Biochemist: The target is the Ubiquitin-like domain and Ubiquitin family-containing protein from Strongyloididae.

Target sequence: MQIFVRNLDGKSITLDVEPTESVSSAKRKFLQKMNYRPNFDIRFLYQGKFMMDNMPIGAYGVEKESNVHLYVNPGRIFKSQYFSEIGESSKEI

Starting binder: SLSPKEKLRLMSKRAMKRVVKLTELFMKKLRRDMAENRLSKKEREEIRDFIENILQYFELNNNPGVKKAKKVKKELEELQKEFEAYDKEVEANQ

Modelled complex:
Amino acid sequence: MQIFVRNLDGKSITLDVEPTESVSSAKRKFLQKMNYRPNFDIRFLYQGKFMMDNMPIGAYGVEKESNVHLYVNPGRIFKSQYFSEIGESSKEI
Amino acid sequence: SLSPKEKLRLMSKRAMKRVVKLTELFMKKLRRDMAENRLSKKEREEIRDFIENILQYFELNNNPGVKKAKKVKKELEELQKEFEAYDKEVEANQ
Repeated sequence: MQIFVRNLDGKSITLDVEPTESVSSAKRKFLQKMNYRPNFDIRFLYQGKFMMDNMPIGAYGVEKESNVHLYVNPGRIFKSQYFSEIGESSKEI
Repeated sequence: SLSPKEKLRLMSKRAMKRVVKLTELFMKKLRRDMAENRLSKKEREEIRDFIENILQYFELNNNPGVKKAKKVKKELEELQKEFEAYDKEVEANQ
């Protein structure tokens, strides 16, 4: 079945999934389709609820042509040895 | 109380403001470290990945409510070109 993953711009990406497919599998498909890094930390929201990775997408009521909203967690992108020192310094301000 | 869509928009705006601030701090550190020529090969590899991750975040979270985001993304793209030229020069001198 086809679903839509939407960002805040209103742009959407079509994703081919099954109701029995895990949320983590659907996320991986999205990142691959967008040519983004597989470890990029994204979350899917449906009807105001964040979807848990180990759950099937159908458990949230996701069906054909549902709109699933994208949230990107920035926390992982600023975790490196090179930059972590600056992150700690900004906490003191 | 806020609707789910309004909560998502607020969360994304707050996250983008934080990313903009941290990106500005990162760019300042990187420019100084390149000028001092004190970056190891391991550090340069980490920096390249770090810049790519930040740029991908800006692409996924195009948020018109954070005016600085477009400017900072553009500045980071320019810094990425400067960094790659720097890295190529350092590698050539090994």

All structures and binding effects here are computed, not measured.

Is a binder with Tyr57→Phe, Pro64→Ser and Glu77→Lys predicted to bind more weakly than the starting design, or more strongly?

Structural biologist: Probably neither, so the starting design remains the current lead. Phe57 covers the target's Val72, Pro74 and Ile77 as tyrosine did, suggesting the ring provides that packing. Binder Ser64 and Lys77 make no lasting contact.

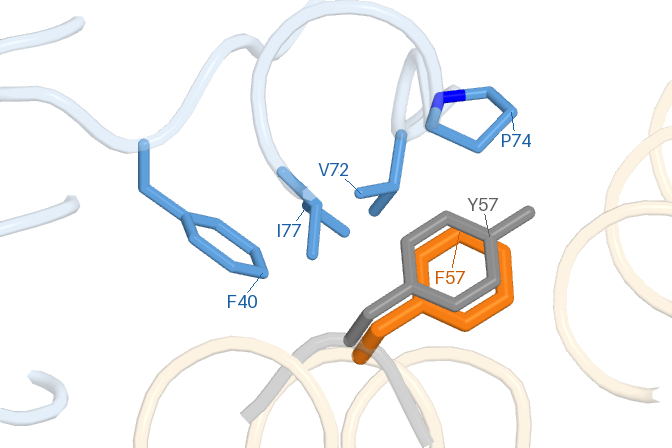
Tyr57→Phe near target Val72, Pro74 and Ile77, with the old side chain gray, the new orange and target residues blue. The close-ups each come from a single predicted structure, whose polar contacts are dashed; the text counts only contacts that most of the models share.

Biochemist: How does a candidate with Glu43→Lys, Gln56→Leu and Asn61→Gln compare?

Structural biologist: It is predicted to bind more tightly and becomes the current lead. On helix 2, Lys43 reverses a charge and forms a salt bridge with target Glu85. Leu56 keeps target Phe40 but loses Tyr36, while the longer Gln61 reaches target Val72. Any of the three could contribute.

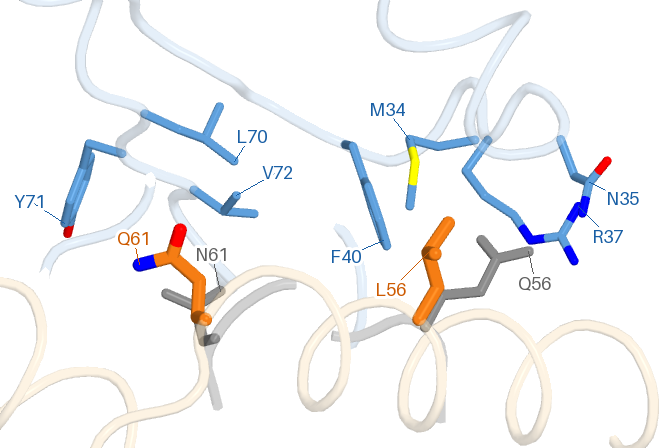
Gln56→Leu and Asn61→Gln near target Phe40 and Val72.

Biochemist: What is the expected effect of Leu22→Tyr, Glu46→Asp and Leu60→Lys?

Structural biologist: Little change is expected, and the lead stays. Tyr22 still meets target Phe78 and Phe83, and Asp46 keeps its hydrogen bonds to the target backbone. Lys60 trades hydrophobic contacts, including target Phe30 and Phe40, for hydrogen bonds to Met34 and Tyr36, which may compensate.

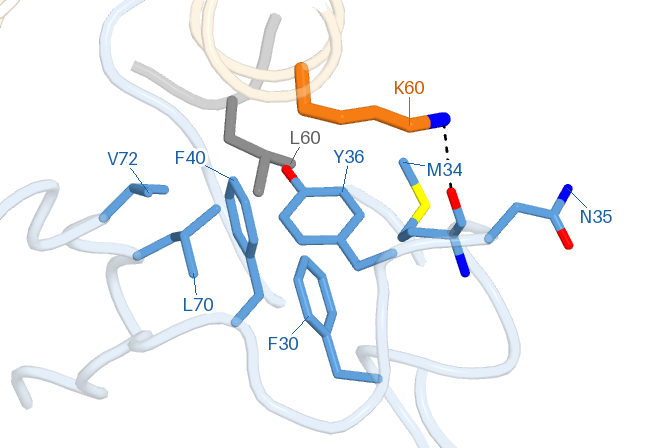
Leu60→Lys near target Phe30, Met34, Tyr36 and Phe40.

Biochemist: Do Ala15→Leu, Arg32→Lys and Leu56→Met improve predicted recognition?

Structural biologist: No, predicted recognition worsens, so they are dropped. Leu15 adds target Tyr71, Met56 adds target Tyr36, and Lys32 sits away from the interface. However, helix 1 loses contact with target Gly48 and Leu45, perhaps shifted by the bulkier Leu15.

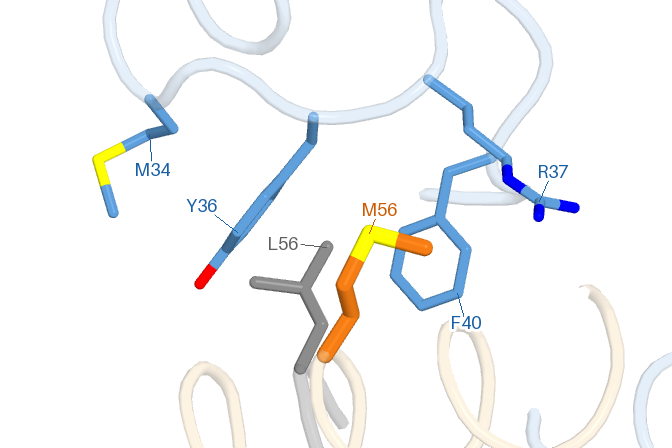
Leu56→Met near target Tyr36 and Phe40.

Biochemist: Predict how Met11→Lys, Phe50→Tyr and Gln61→Asn affect complex formation.

Structural biologist: It is predicted to be disfavoured, and the lead stands. Lys11 and Asn61 retain target Tyr71 and Val72, respectively, and Tyr50 adds hydrogen bonds to target Ser80. These contacts do not explain the decline.

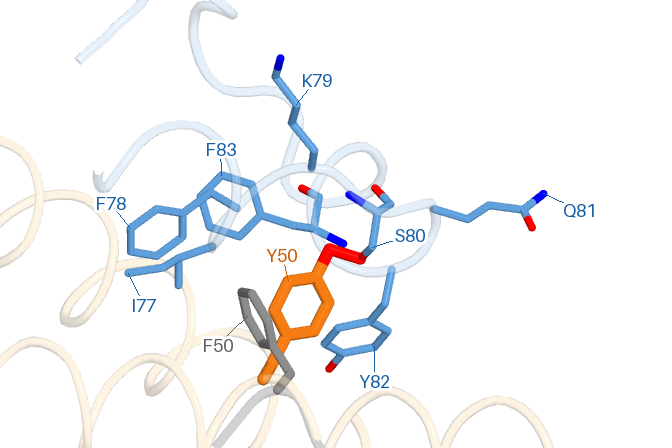
Phe50→Tyr near target Ile77, Phe78, Ser80 and Phe83.

Biochemist: Is a candidate with Phe50→Asn and Asn62→Gly expected to bind more weakly or more strongly?

Structural biologist: More strongly, by the predictions, and both carry forward. Asn50 gives up packing against target Ile77 and Phe78 but hydrogen-bonds to Ser80. Gly62 loses a hydrogen bond to target Asp9, while binder Glu59 gains one to target Asn7 and a salt bridge to Lys11. Glycine's flexibility may let the end of helix 2 settle closer.

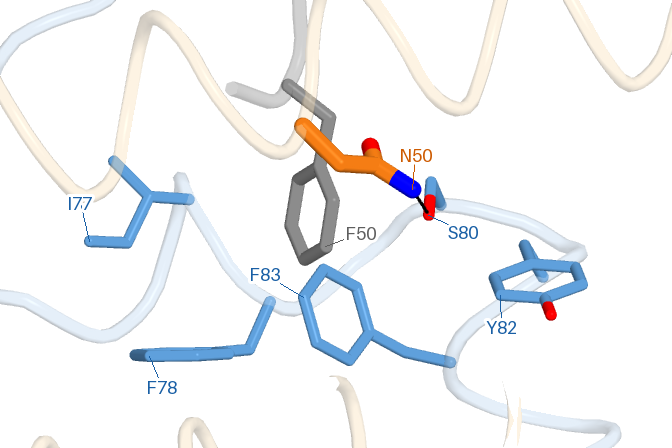
Phe50→Asn near target Ser80 and Phe83.

Biochemist: How does Leu8→Ala with Pro64→Ser compare with the current lead?

Structural biologist: Modelled binding is tighter, making this the new lead. Ala8 releases target Leu45 and Tyr71 but keeps His69, and binder Arg9 now bonds to the backbone of target Leu8, possibly because helix 1 has more room. Ser64, unlike proline, has a backbone NH, and its backbone bonds to target Asp9. It made no steady contact in the first candidate, so context seems to matter.

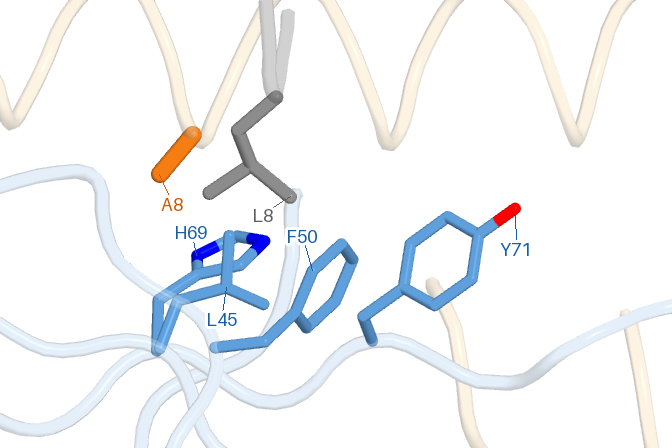
Leu8→Ala near target Leu45, His69 and Tyr71.

Biochemist: What should I expect from Pro4→Tyr, Met11→Leu and Leu56→Ile?

Structural biologist: They are expected to enhance binding, and all join the lead. Tyr4 extends from target Gln47 to Gly48. Leu11 loses target Leu45 but keeps Phe50 and Tyr71, and Ile56 adds target Tyr36 to Phe40. Branched hydrophobic side chains plausibly suit these aromatic surfaces, though no substitution is isolated.

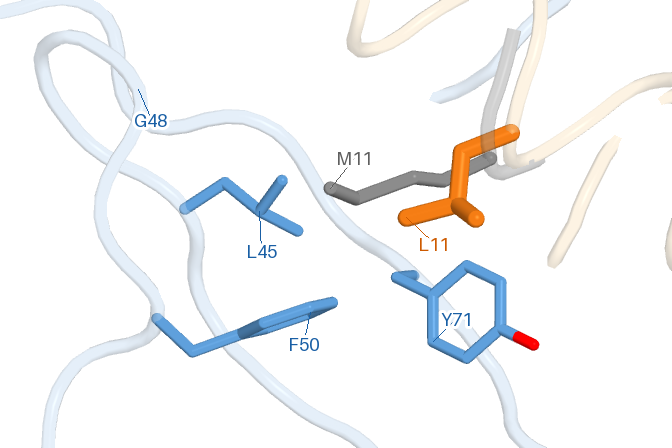
Met11→Leu near target Leu45, Phe50 and Tyr71.

Biochemist: Is modelled recognition improved by Tyr4→Met, Ala8→Ile and Gln61→Pro?

Structural biologist: No, it is predicted to worsen sharply, and the lead is unchanged. Met4 and Ile8 both reach target Leu45. But in the lead, Gln61 hydrogen-bonds to the backbone of target Leu8, Leu70 and Val72. Proline, lacking both a backbone NH and a side-chain amide, loses those bonds.

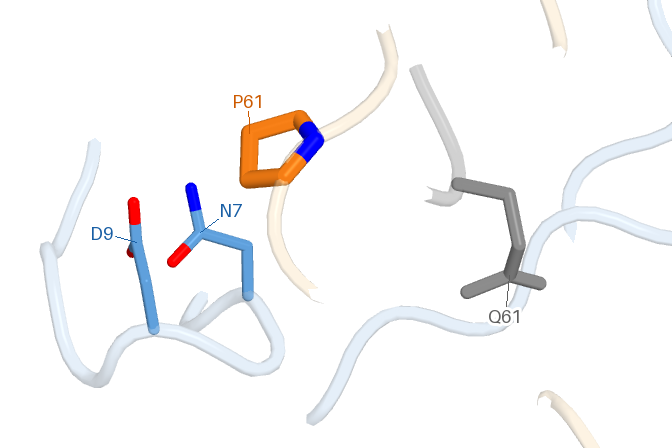
Gln61→Pro near target Asn7 and Asp9, with the old binder laid onto the new pose.

Biochemist: What do Ser12→Ala, Leu22→Ile and Glu46→Val do to complex formation?

Structural biologist: They are predicted to leave it about the same and are not kept. Ala12 still touches target Leu8, and Ile22 adds target Phe83. Val46 loses glutamate's hydrogen bonds to target Ser80, Gln81 and Tyr82, so these may be dispensable or offset by the extra packing.

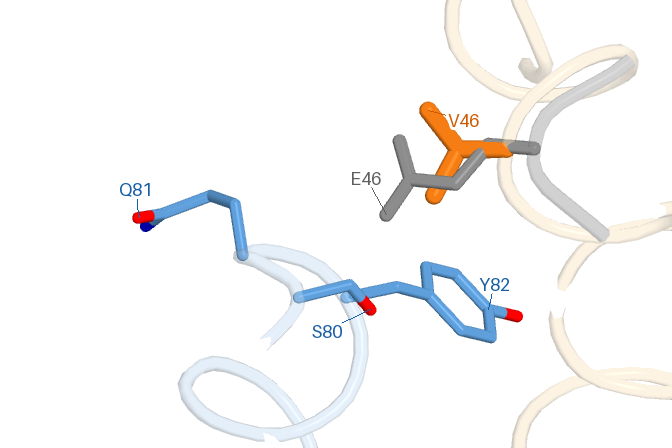
Glu46→Val near target Ser80, Gln81 and Tyr82.

Biochemist: Would predicted binding be weaker or stronger with Lys29→Val and Ser64→Asn?

Structural biologist: Much weaker, most likely, so the lead holds. Short, uncharged Val29 keeps target Ile86 but loses Tyr82 and the salt bridge to Glu85. Asn64 retains the backbone bond to target Asp9 but no longer nestles against it or Leu8. Either loss could matter.

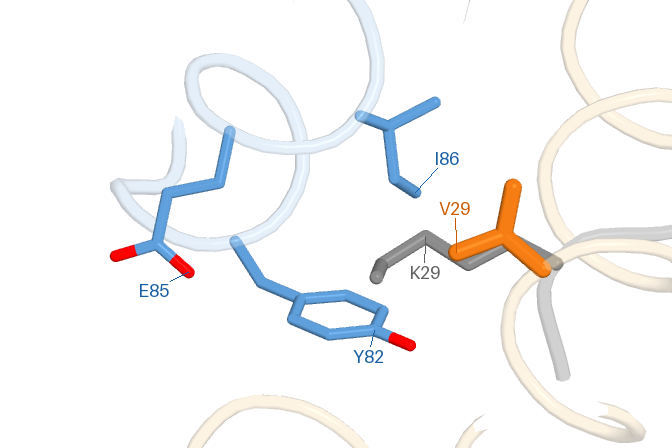
Lys29→Val near target Tyr82, Glu85 and Ile86.

Biochemist: Describe binding with Leu11→Asn, Asn53→Leu and Gln61→Leu.

Structural biologist: It is modelled as far weaker, and none is retained. Polar Asn11 loses target Phe50, and Leu53 cannot keep asparagine's hydrogen bond to target Arg37. Leu61 still touches target Val72 but loses glutamine's hydrogen bonds, suggesting that packing alone is insufficient there.

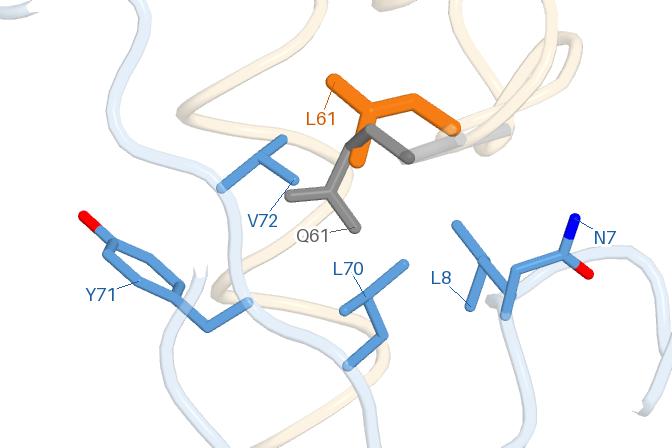
Gln61→Leu near target Leu8, Leu70 and Val72.

Biochemist: What is the expected effect of Ile56→Gln and Gln61→Asn?

Structural biologist: Binding is expected to diminish greatly, so the lead stays. Gln56 still meets target Tyr36 and Phe40, though with a polar group. Asn61 keeps an amide but, one methylene shorter, apparently cannot reach the target backbone at Leu70 and Val72.

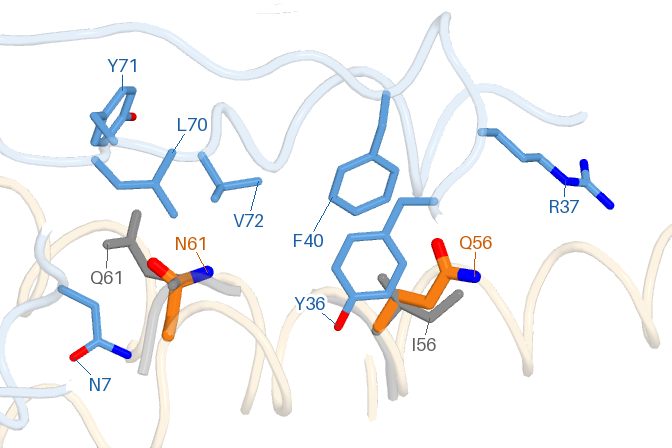
Gln61→Asn and Ile56→Gln near target Tyr36, Phe40, Leu70 and Val72.

Biochemist: Are Leu39→Tyr, Glu59→Tyr and Gln61→Lys expected to give better recognition?

Structural biologist: No, computed recognition is far poorer, and they are discarded. Binder loop position 39 only grazes target Tyr82 either way. Tyr59 gains target Tyr36 but loses the Lys11 salt bridge and the Asn7 bond. Lys61 has length but no amide, and merely brushes target Asp9.

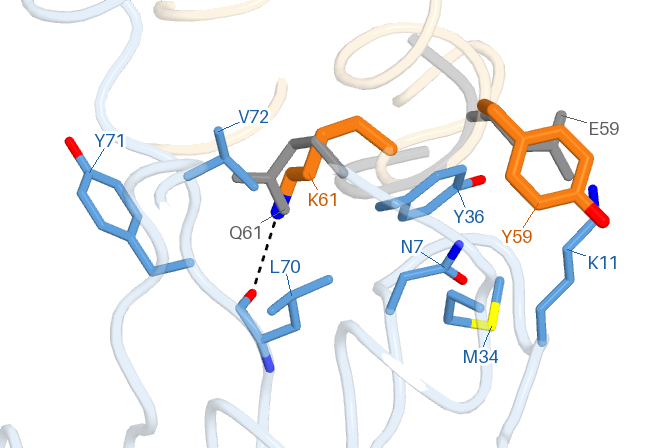
Gln61→Lys and Glu59→Tyr near target Lys11, Tyr36 and Val72.

Biochemist: Predict complex formation with Thr23→Val and Gln61→Asp.

Structural biologist: It is predicted to be strongly disfavoured, leaving the lead in place. Val23 gains packing against target Phe78, but Asp61 loses glutamine's hydrogen bonds. A short carboxylate cannot donate to backbone carbonyls, making it the likelier cause.

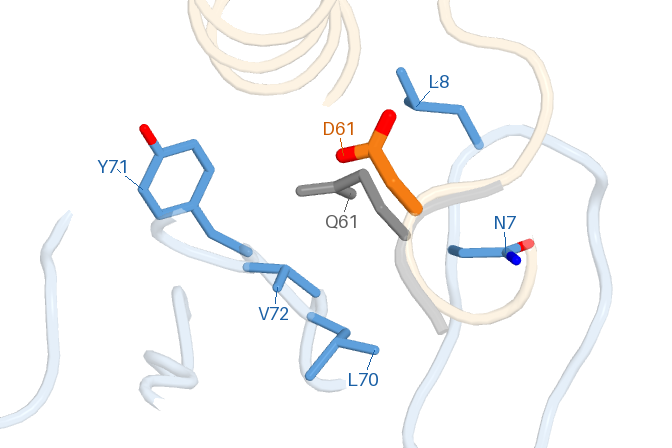
Gln61→Asp near target Leu8, Leu70 and Val72.

Biochemist: Would Leu11→Ser, Asn50→Gln and Tyr57→Lys weaken or strengthen predicted binding?

Structural biologist: Weaken it, most likely, so they are not adopted. Small Ser11 loses target Phe50, and Gln50 exchanges target Ser80 and Phe83 for a bond to the backbone of Ile77. Without a ring, Lys57 loses target Pro74, and its hydrogen bond shifts from Val72 to Asn73.

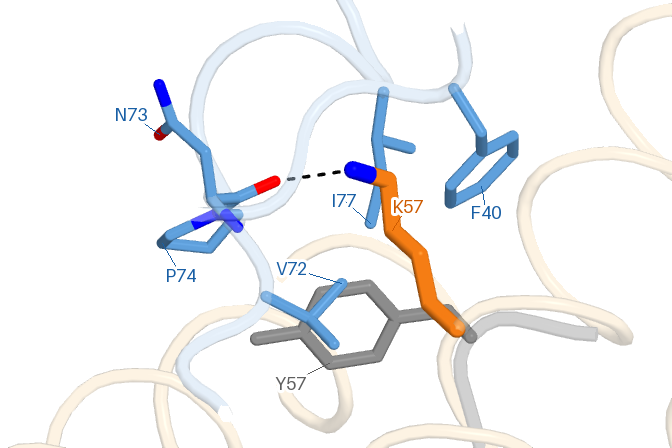
Tyr57→Lys near target Val72, Asn73, Pro74 and Ile77.

Biochemist: How does Gln61→Asn with Asn63→His compare?

Structural biologist: It is predicted to bind far more weakly and does not replace the lead. His63 preserves the backbone bond to target Asp9 and adds packing, whereas Asn61 again loses glutamine's hydrogen bonds, which points toward position 61.

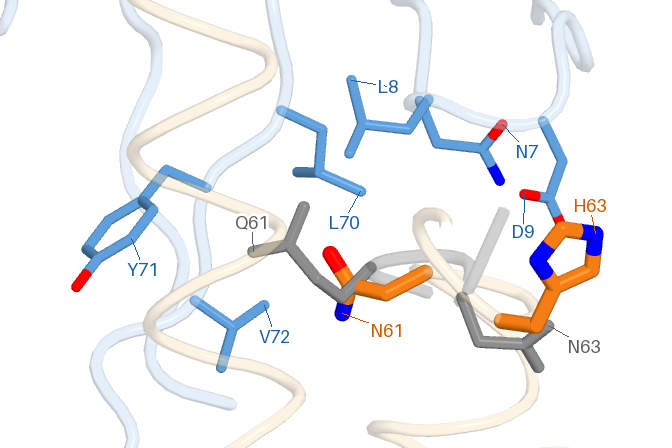
Gln61→Asn and Asn63→His near target Asp9, Leu70 and Val72.

Biochemist: Which design is best overall?

Structural biologist: The lead completed by Pro4→Tyr, Met11→Leu and Leu56→Ile. It also carries Ala8, Lys43, Asn50, Gln61, Gly62 and Ser64, and is predicted to bind far better than the start, with a confidently modelled interface.

Final binder: SLSYKEKARLLSKRAMKRVVKLTELFMKKLRRDMAENRLSKKKREEIRDNIENILIYFELQGNSGVKKAKKVKKELEELQKEFEAYDKEVEANQ

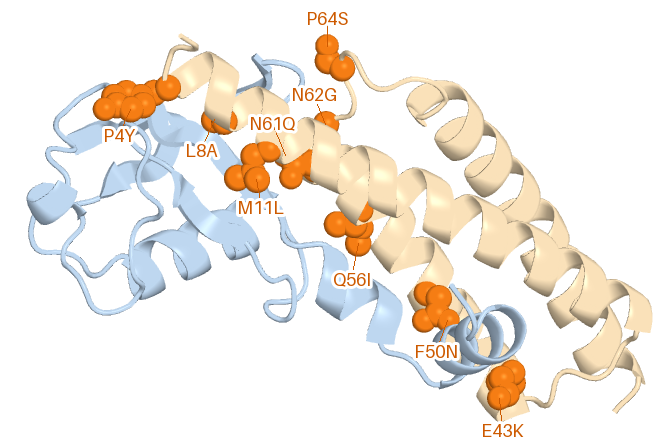
The final complex, with the target pale blue, the binder pale orange and side chains that differ from the start as orange spheres.

Biochemist: What does this target want from a binder?

Structural biologist: Most clearly, the predictions favor glutamine at binder position 61, with the reach and amide to bond to the target backbone at Leu70 and Val72. Every replacement in the best design accompanies a large predicted loss, though always alongside other substitutions.

More tentatively, they favor branched hydrophobic residues at binder 11 and 56, against target Phe50 and Tyr71 and target Tyr36 and Phe40, respectively, and an aromatic ring at 57 over target Pro74. Binder Lys29 and Lys43 complement target Glu85, Glu59 pairs with target Lys11, and Asn50 meets target Ser80. Small residues appear to suit binder 8, 62 and 64, while 22 and 46 seem tolerant.

The predictions argue against polar residues at binder 11 and 56, breaking the salt bridges at 29 and 59, and adding bulk at 8 or 15 merely to gain contacts.